A tyrosine at the very end of the target's chain marks one edge of a site built from helices and neighbouring loops. The target is a DUF2487 domain-containing protein from Thermoactinomycetaceae, possibly just one domain of it, and the binder is a nanobody of 125 residues. Nothing here has been tested at the bench: structures and effects on binding all come from a model.

Target sequence: MMKLCTVDDQEWQQVAPFVDTLILPVASCLMEQKQVPFQSLHRLERVAERVEQGLQGRVFLLPTIVDYGMAAELFRAVIHNTVQSLQKSGFAHLVVLTDEKHTHLGDDESLDSPVFSMITKVVSCEPTDDMWELEKHVREATESIVQNWQNSY

Starting binder: QVQLVESGGGLVQTGGSLRLSCAASGRTDSIKVVGWFRQAPGKEREFVSSILWILGLPFYANSVKGRFTISRDNAKNTVYLQMNSLKAEDTAVYYCAAMTRLPPRIKEPENYDYWGQGTQVTVSS

Predicted starting complex, target first:
Amino acid sequence: MMKLCTVDDQEWQQVAPFVDTLILPVASCLMEQKQVPFQSLHRLERVAERVEQGLQGRVFLLPTIVDYGMAAELFRAVIHNTVQSLQKSGFAHLVVLTDEKHTHLGDDESLDSPVFSMITKVVSCEPTDDMWELEKHVREATESIVQNWQNSY
Amino acid sequence: QVQLVESGGGLVQTGGSLRLSCAASGRTDSIKVVGWFRQAPGKEREFVSSILWILGLPFYANSVKGRFTISRDNAKNTVYLQMNSLKAEDTAVYYCAAMTRLPPRIKEPENYDYWGQGTQVTVSS
Repeated sequence: MMKLCTVDDQEWQQVAPFVDTLILPVASCLMEQKQVPFQSLHRLERVAERVEQGLQGRVFLLPTIVDYGMAAELFRAVIHNTVQSLQKSGFAHLVVLTDEKHTHLGDDESLDSPVFSMITKVVSCEPTDDMWELEKHVREATESIVQNWQNSY
Repeated sequence: QVQLVESGGGLVQTGGSLRLSCAASGRTDSIKVVGWFRQAPGKEREFVSSILWILGLPFYANSVKGRFTISRDNAKNTVYLQMNSLKAEDTAVYYCAAMTRLPPRIKEPENYDYWGQGTQVTVSS
């Protein structure tokens, strides 16, 4: 598993020439009265992990960027600056996995990059979600990534 | 090294079914994708179907979608191609192939590192 928080330098040096795709999870965690949206956050992160496992050897999973209730324009600036910085990373593809509260990231032309291709996939979390919904999101995101690789040459 | 052996080819009438098998051996833990290609006489080798090894996620050429099903038996390191509603244009040598990296294109034969010897499928009226 290639995750930023767990991989070491020796392991990275062996695989780095073959890893060209970043996965960036972007989630909401709006907490009120100690009510925490565990299910949606955990769903998004689980999908990201399963996608990395299924595409192991070419993808690198970044830590989730979490919106705790920031004003929308400020959070968009956080994401914009993050994407701009990643253009210098040497990776060729960026995959943003986001929740239903940040679907606008998929249509935001200011995030377009001449340096690497970027796709955005929405992982919804419904109150009635089960294992089939998790697998559906994993398969859909994986299919989109593979299609993006083929289109990007 | 990965070795691939196809089986299950033969002669079948139009509308019939066949199931091809691809048994993988050797360093099968390195496999990322298994694909099926076919080559008719005088034609170039063409993509039929593939499956991502870990997730079991299938992909199909438009010409076979809805008629062919690719699957994997994890316990036997074997990939199957179930071919239903066969047509004369499905007549070809069918090749199993594997790749050990995830290149940009999974439909192009040059991206596959290992190949079987092929099995003949003949569909007659």

Residues are numbered sequentially along each chain, without an antibody numbering scheme. Each candidate carries mutations in the binder and is compared with the template, the best design so far. The starting binder is the first template, and the model cannot place it on the target with confidence.

## Candidate 1: L55G

How does predicted binding shift, if at all, with L55G in CDR2?

Result: It shifts downward. Neither version has a reliable pose, so contacts cannot explain the difference. Glycine removes a hydrophobic side chain and makes the loop more flexible, and either change could be costly. The template keeps L55.

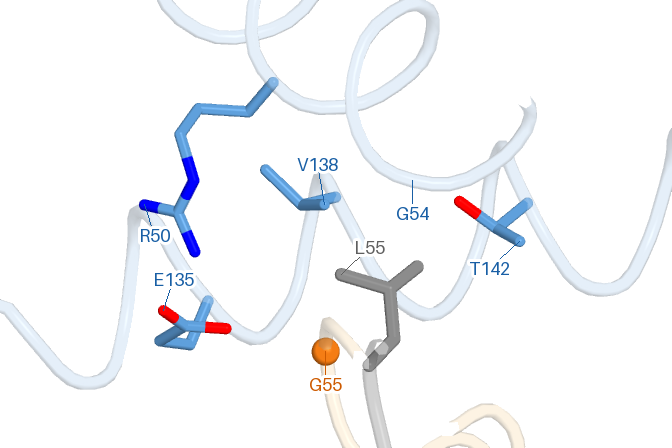
L55G near target G54, V138 and T142, with the old side chain in gray, the new one in orange and target residues in blue. Dashes in these pictures mark polar contacts in a single prediction; the text counts only contacts that most of the models share.

## Candidate 2: R105N

Does the model say that R105N in CDR3 hurts or helps binding?

Result: It is predicted to help. The binder now settles into a credible pose, with N105 resting against target Q150. A short, neutral amide may suit this polar helix end better than a long, charged arginine, though there is no dependable earlier pose for comparison. R105N enters the template.

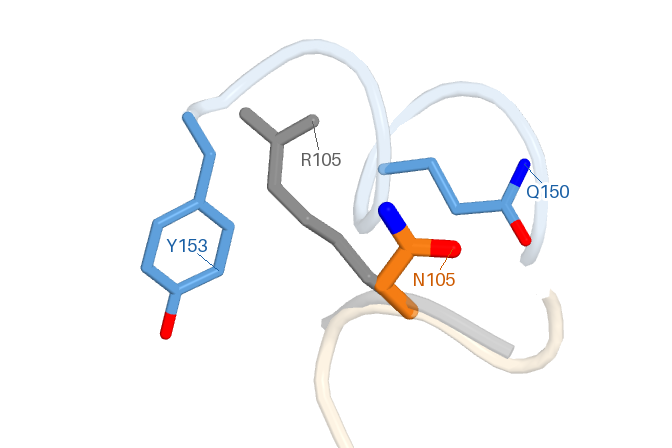
R105N with target Q150 and Y153.

## Candidate 3: F59Y

Does F59Y in CDR2 weaken or strengthen predicted binding?

Result: It weakens it greatly. Binder F59 lies against target E143 and V146, whereas the tyrosine version has no convincing pose. Only a hydroxyl is added, which suggests that the ring sits where there is little room or no good partner for a polar group. F59 stays.

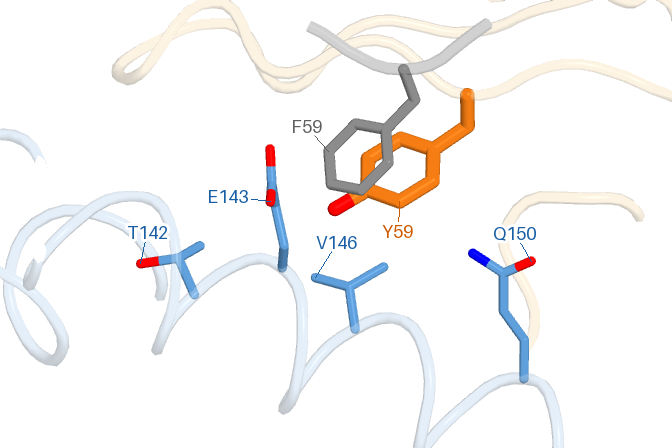
F59Y with target T142, E143, V146 and Q150.

## Candidate 4: L52D

What does L52D in CDR2 do to predicted complex formation?

Result: Complex formation is predicted to be strongly disfavoured. Binder L52 only grazes target L55, T142 and V146, yet with aspartate the model can no longer place the binder. A charge beside this largely nonpolar patch probably loses water without gaining a partner. The mutation is dropped.

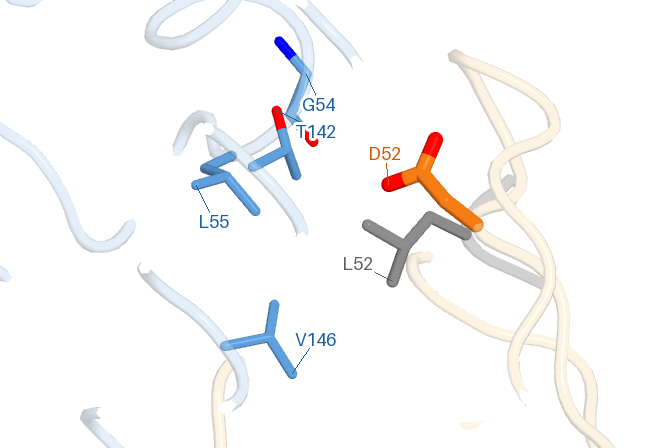
L52D laid onto the template's pose, with target G54, L55, T142 and V146.

## Candidate 5: K32Y

Is the binder expected to bind better or worse after K32Y in CDR1?

Result: Much worse, according to the model. Binder K32 forms a hydrogen bond to the backbone of target Q56, and the variant has no reliable pose. A rigid aromatic ring probably cannot reproduce the reach of lysine's flexible, amine-tipped chain. K32 is retained.

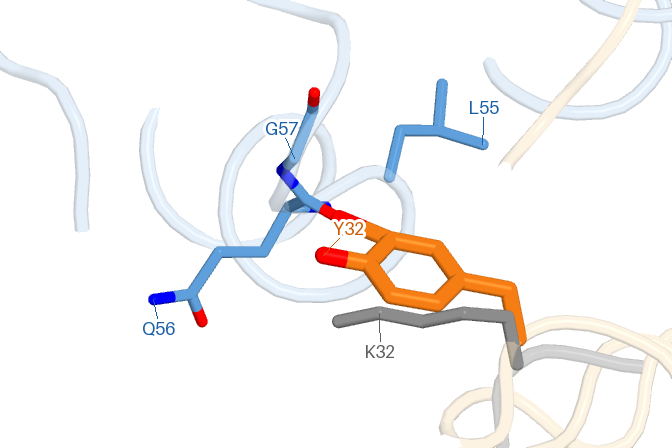
K32Y with target L55, Q56 and G57.

## Candidate 6: R101D

Would you expect R101D in CDR3 to loosen the binder's hold?

Result: Yes, the predicted hold loosens. Binder R101 lies against target F18, and with aspartate the pose becomes uncertain. Arginine's long chain and flat, positive tip suit an aromatic ring, while a short, negative side chain offers neither feature. The template is unchanged.

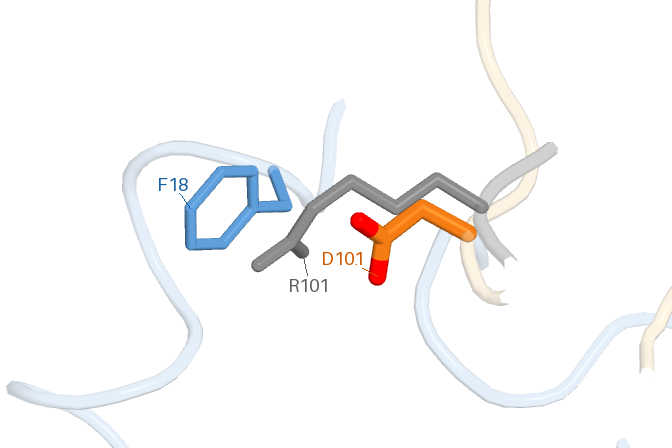
R101D with target F18.

## Candidate 7: P103K

Which way, if any, does modelled binding shift with P103K in CDR3?

Result: It shifts upward. Binder P103 makes a backbone hydrogen bond to target R58, which K103 merely brushes. However, binder P104 now packs against target R58 and W149, while N105 loses its contact with target Q150. Removing a rigid proline may let the loop settle more favourably. P103K is carried forward.

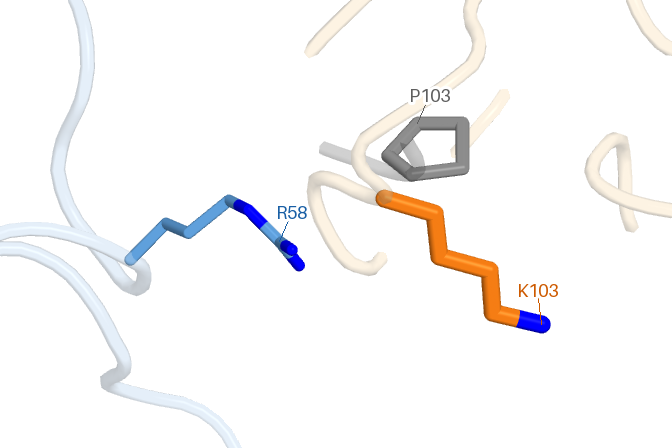
P103K with target R58.

## Candidate 8: L57I, P104K, N111S

Do L57I in CDR2 and P104K and N111S in CDR3 together hurt or help predicted binding?

Result: They are predicted to help. Binder I57 covers the same target residues as the leucine, R139, T142 and E143. K104 trades proline's packing on target R58 and W149, and its backbone hydrogen bond to Q150, for a backbone hydrogen bond to Y153. Position 111 makes no lasting contact in either form.

Elsewhere, binder K103 gains a hydrogen bond to the backbone of target P17 and packs against F18, and binder K32 regains its bond to target Q56. Binder L102 and I106 leave target W149 and V146, respectively. CDR3 appears to reseat, but no single mutation can take the credit. All three join the template.

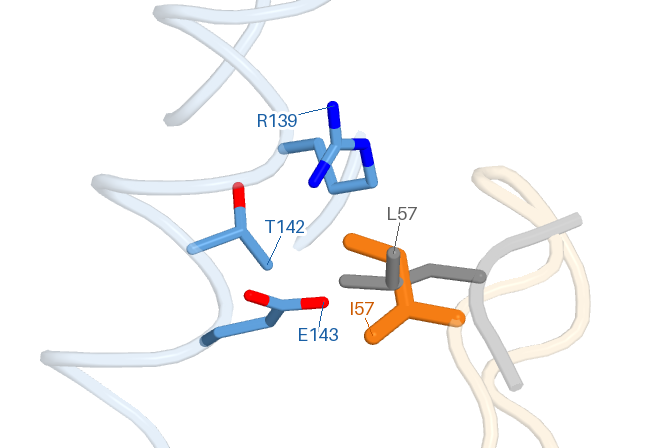
L57I with target R139, T142 and E143.

## Candidate 9: I57G, L102Y, N105D

Do I57G in CDR2 and L102Y and N105D in CDR3 weaken or strengthen modelled binding?

Result: They weaken it sharply, and no credible pose remains. In the template, binder I57 covers target R139, T142 and E143, and binder N105 meets target Y153. Binder L102 packs against target L55 and R58, with a backbone hydrogen bond to R58. Lost packing, added bulk or the new charge could each be responsible. None is kept.

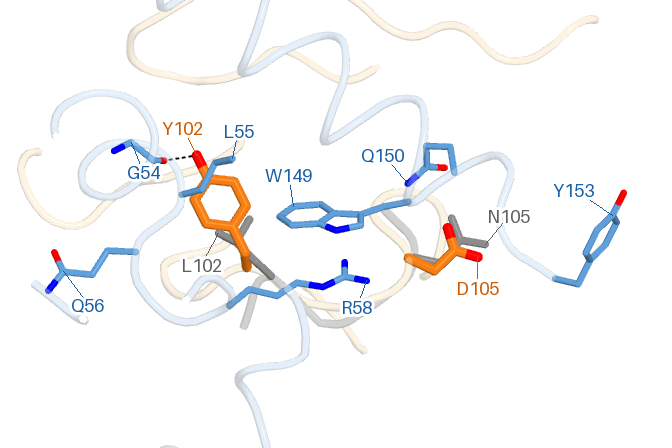
L102Y and N105D with target L55, R58, Q150 and Y153.

## Candidate 10: L52N, F59Y, I106Y

What is the predicted effect on complex formation of L52N and F59Y in CDR2 with I106Y in CDR3?

Result: It is predicted to be heavily disfavoured. The model loses the pose in which binder L52 skims target L55, T142 and V146, binder F59 meets target V146, and binder I106 meets target Q150. F59Y is very damaging alone in candidate 3 and could account for this, so the other two cannot be judged separately. All are discarded.

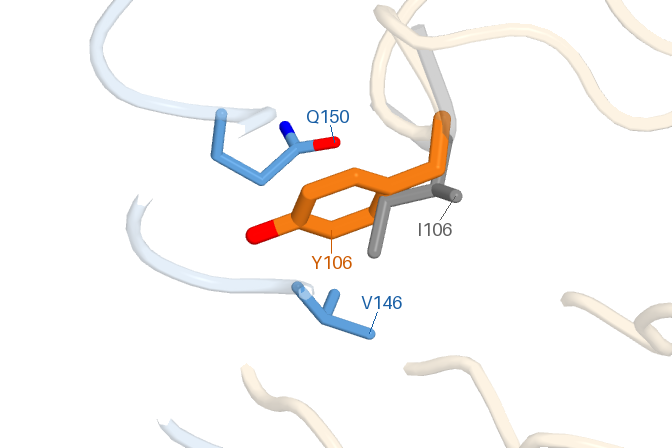
I106Y laid onto the template's pose, with target V146 and Q150.

## Candidate 11: K107A

Should the binder bind better or worse after K107A in CDR3?

Result: Worse, the model suggests. Binder K107 has only a glancing contact with target Q150, and alanine has no steady one. Further along, binder K103 loses target P17 and F18 and takes over L102's backbone hydrogen bond to target R58, while L102 gains packing on target W149. The lysine may therefore help position the whole loop. K107 stays.

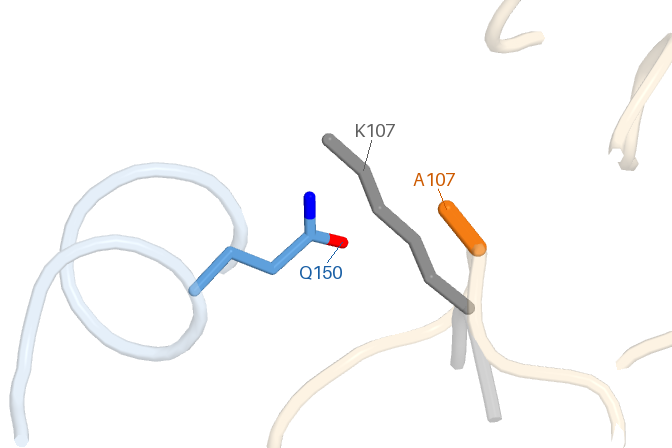
K107A with target Q150.

## Candidate 12: L102P

Would you expect L102P in CDR3 to loosen the binder's grip?

Result: Yes, the predicted grip loosens greatly. Binder L102 packs against target L55 and R58 and bonds to R58 through its backbone, but the proline version cannot be placed with confidence. Proline shortens the side chain, restricts the backbone and removes its NH, so it plausibly disturbs both kinds of contact. L102 is retained.

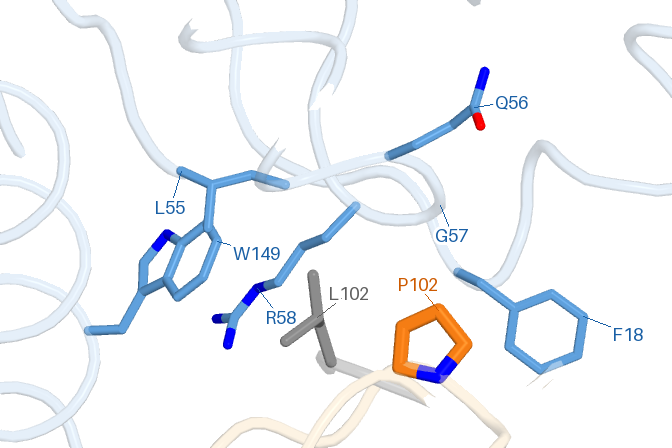
L102P laid onto the template's pose, with target F18, L55, R58 and W149.

## Candidate 13: M99L

How, if at all, does M99L in CDR3 shift predicted binding?

Result: It shifts upward. Neither residue makes sustained contact with the target, so the interface does not explain the gain. Leucine, being less flexible, might steady the base of the loop. M99L enters the template.

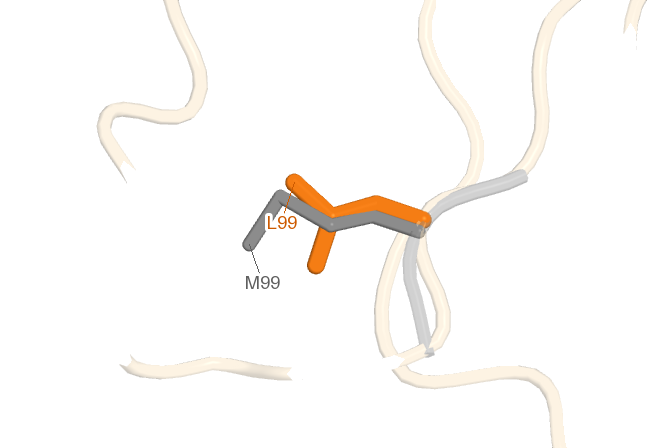
M99L, with no target residue close enough to be drawn.

## Candidate 14: L52P, L55P, L102F

Do L52P and L55P in CDR2 with L102F in CDR3 hurt or help modelled binding?

Result: They are predicted to hurt badly, leaving no trustworthy pose. In the template, binder L52 lightly touches target L55, T142 and V146; binder L55 covers target G54, V138 and T142; and binder L102 holds target L55 and R58. The prolines could distort CDR2, or the phenylalanine could crowd its site, and these effects cannot be separated. The leucines stay.

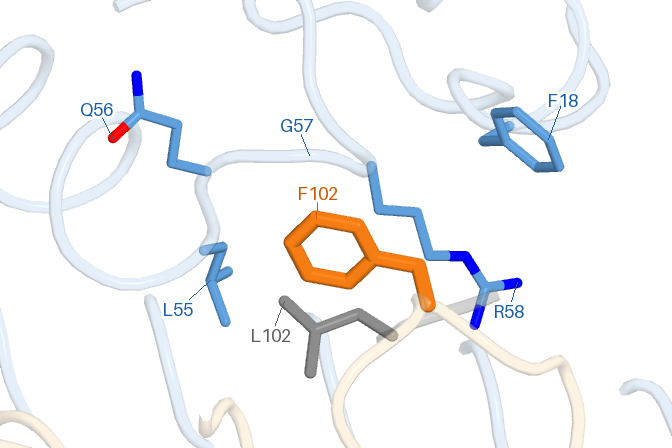
L102F laid onto the template's pose, with target F18, L55, Q56 and R58.

## Candidate 15: N105F

Does N105F in CDR3 weaken or strengthen predicted binding?

Result: Neither; the prediction is about steady. Binder N105 rests against target Y153, and phenylalanine reaches both Y153 and Q150. The extra contact brings no clear gain, suggesting that this position tolerates neutral side chains of quite different sizes. The template keeps N105.

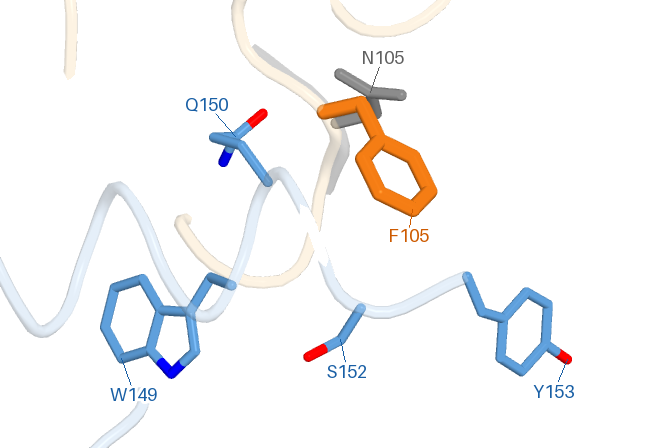
N105F with target W149, Q150 and Y153.

## Candidate 16: R101P

What does the model predict for complex formation with R101P in CDR3?

Result: It is predicted to be strongly disfavoured. Binder R101 packs against target F18, and the proline variant has no dependable pose. Like aspartate, proline lacks arginine's reach and positive charge, and it may also bend the loop unfavourably. R101 stays.

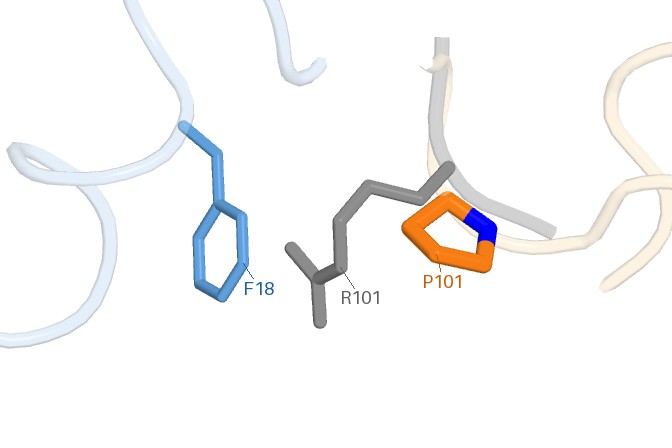
R101P with target F18.

## What this target wants

The best design is candidate 13, which carries L57I, M99L, P103K, P104K, R105N and N111S. It is predicted to be far better than the starting binder, although confidence in its interface is only moderate.

Final binder: QVQLVESGGGLVQTGGSLRLSCAASGRTDSIKVVGWFRQAPGKEREFVSSILWILGIPFYANSVKGRFTISRDNAKNTVYLQMNSLKAEDTAVYYCAALTRLKKNIKEPESYDYWGQGTQVTVSS

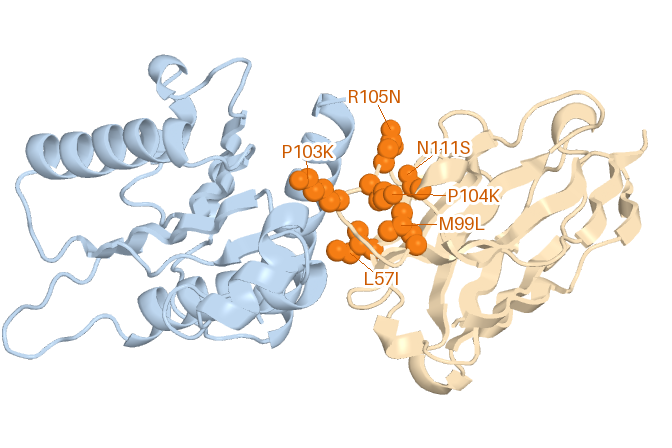
The final complex, with the target in pale blue, the binder in pale orange and side chains that differ from the start as orange spheres.

In CDR2, the predictions favour nonpolar side chains against the target's helices. Binder I54 and L55 meet target G54, and binder L55 and I57 cover the stretch from target V138 to E143. Binder F59 sits on target V146, with binder L52 close by. In CDR1, they favour lysine at 32, which reaches the backbone of target Q56.

In CDR3, they favour long, positive side chains at binder 101 and 103, both against target F18, with K103 also reaching target P17, D20 and R58. Binder L102 supplies packing on target L55 and R58 and a backbone hydrogen bond to R58. A neutral residue at binder 105 suits target Y153, and binder I106 rests on target Q150. L99 and K107 are also preferred, despite little or no direct contact.

The predictions argue against tyrosine at binder 32 or 59, aspartate at 52 or 101, glycine at 55 and alanine at 107. They also disfavour proline at 101 or 102, where CDR3 lies against the target.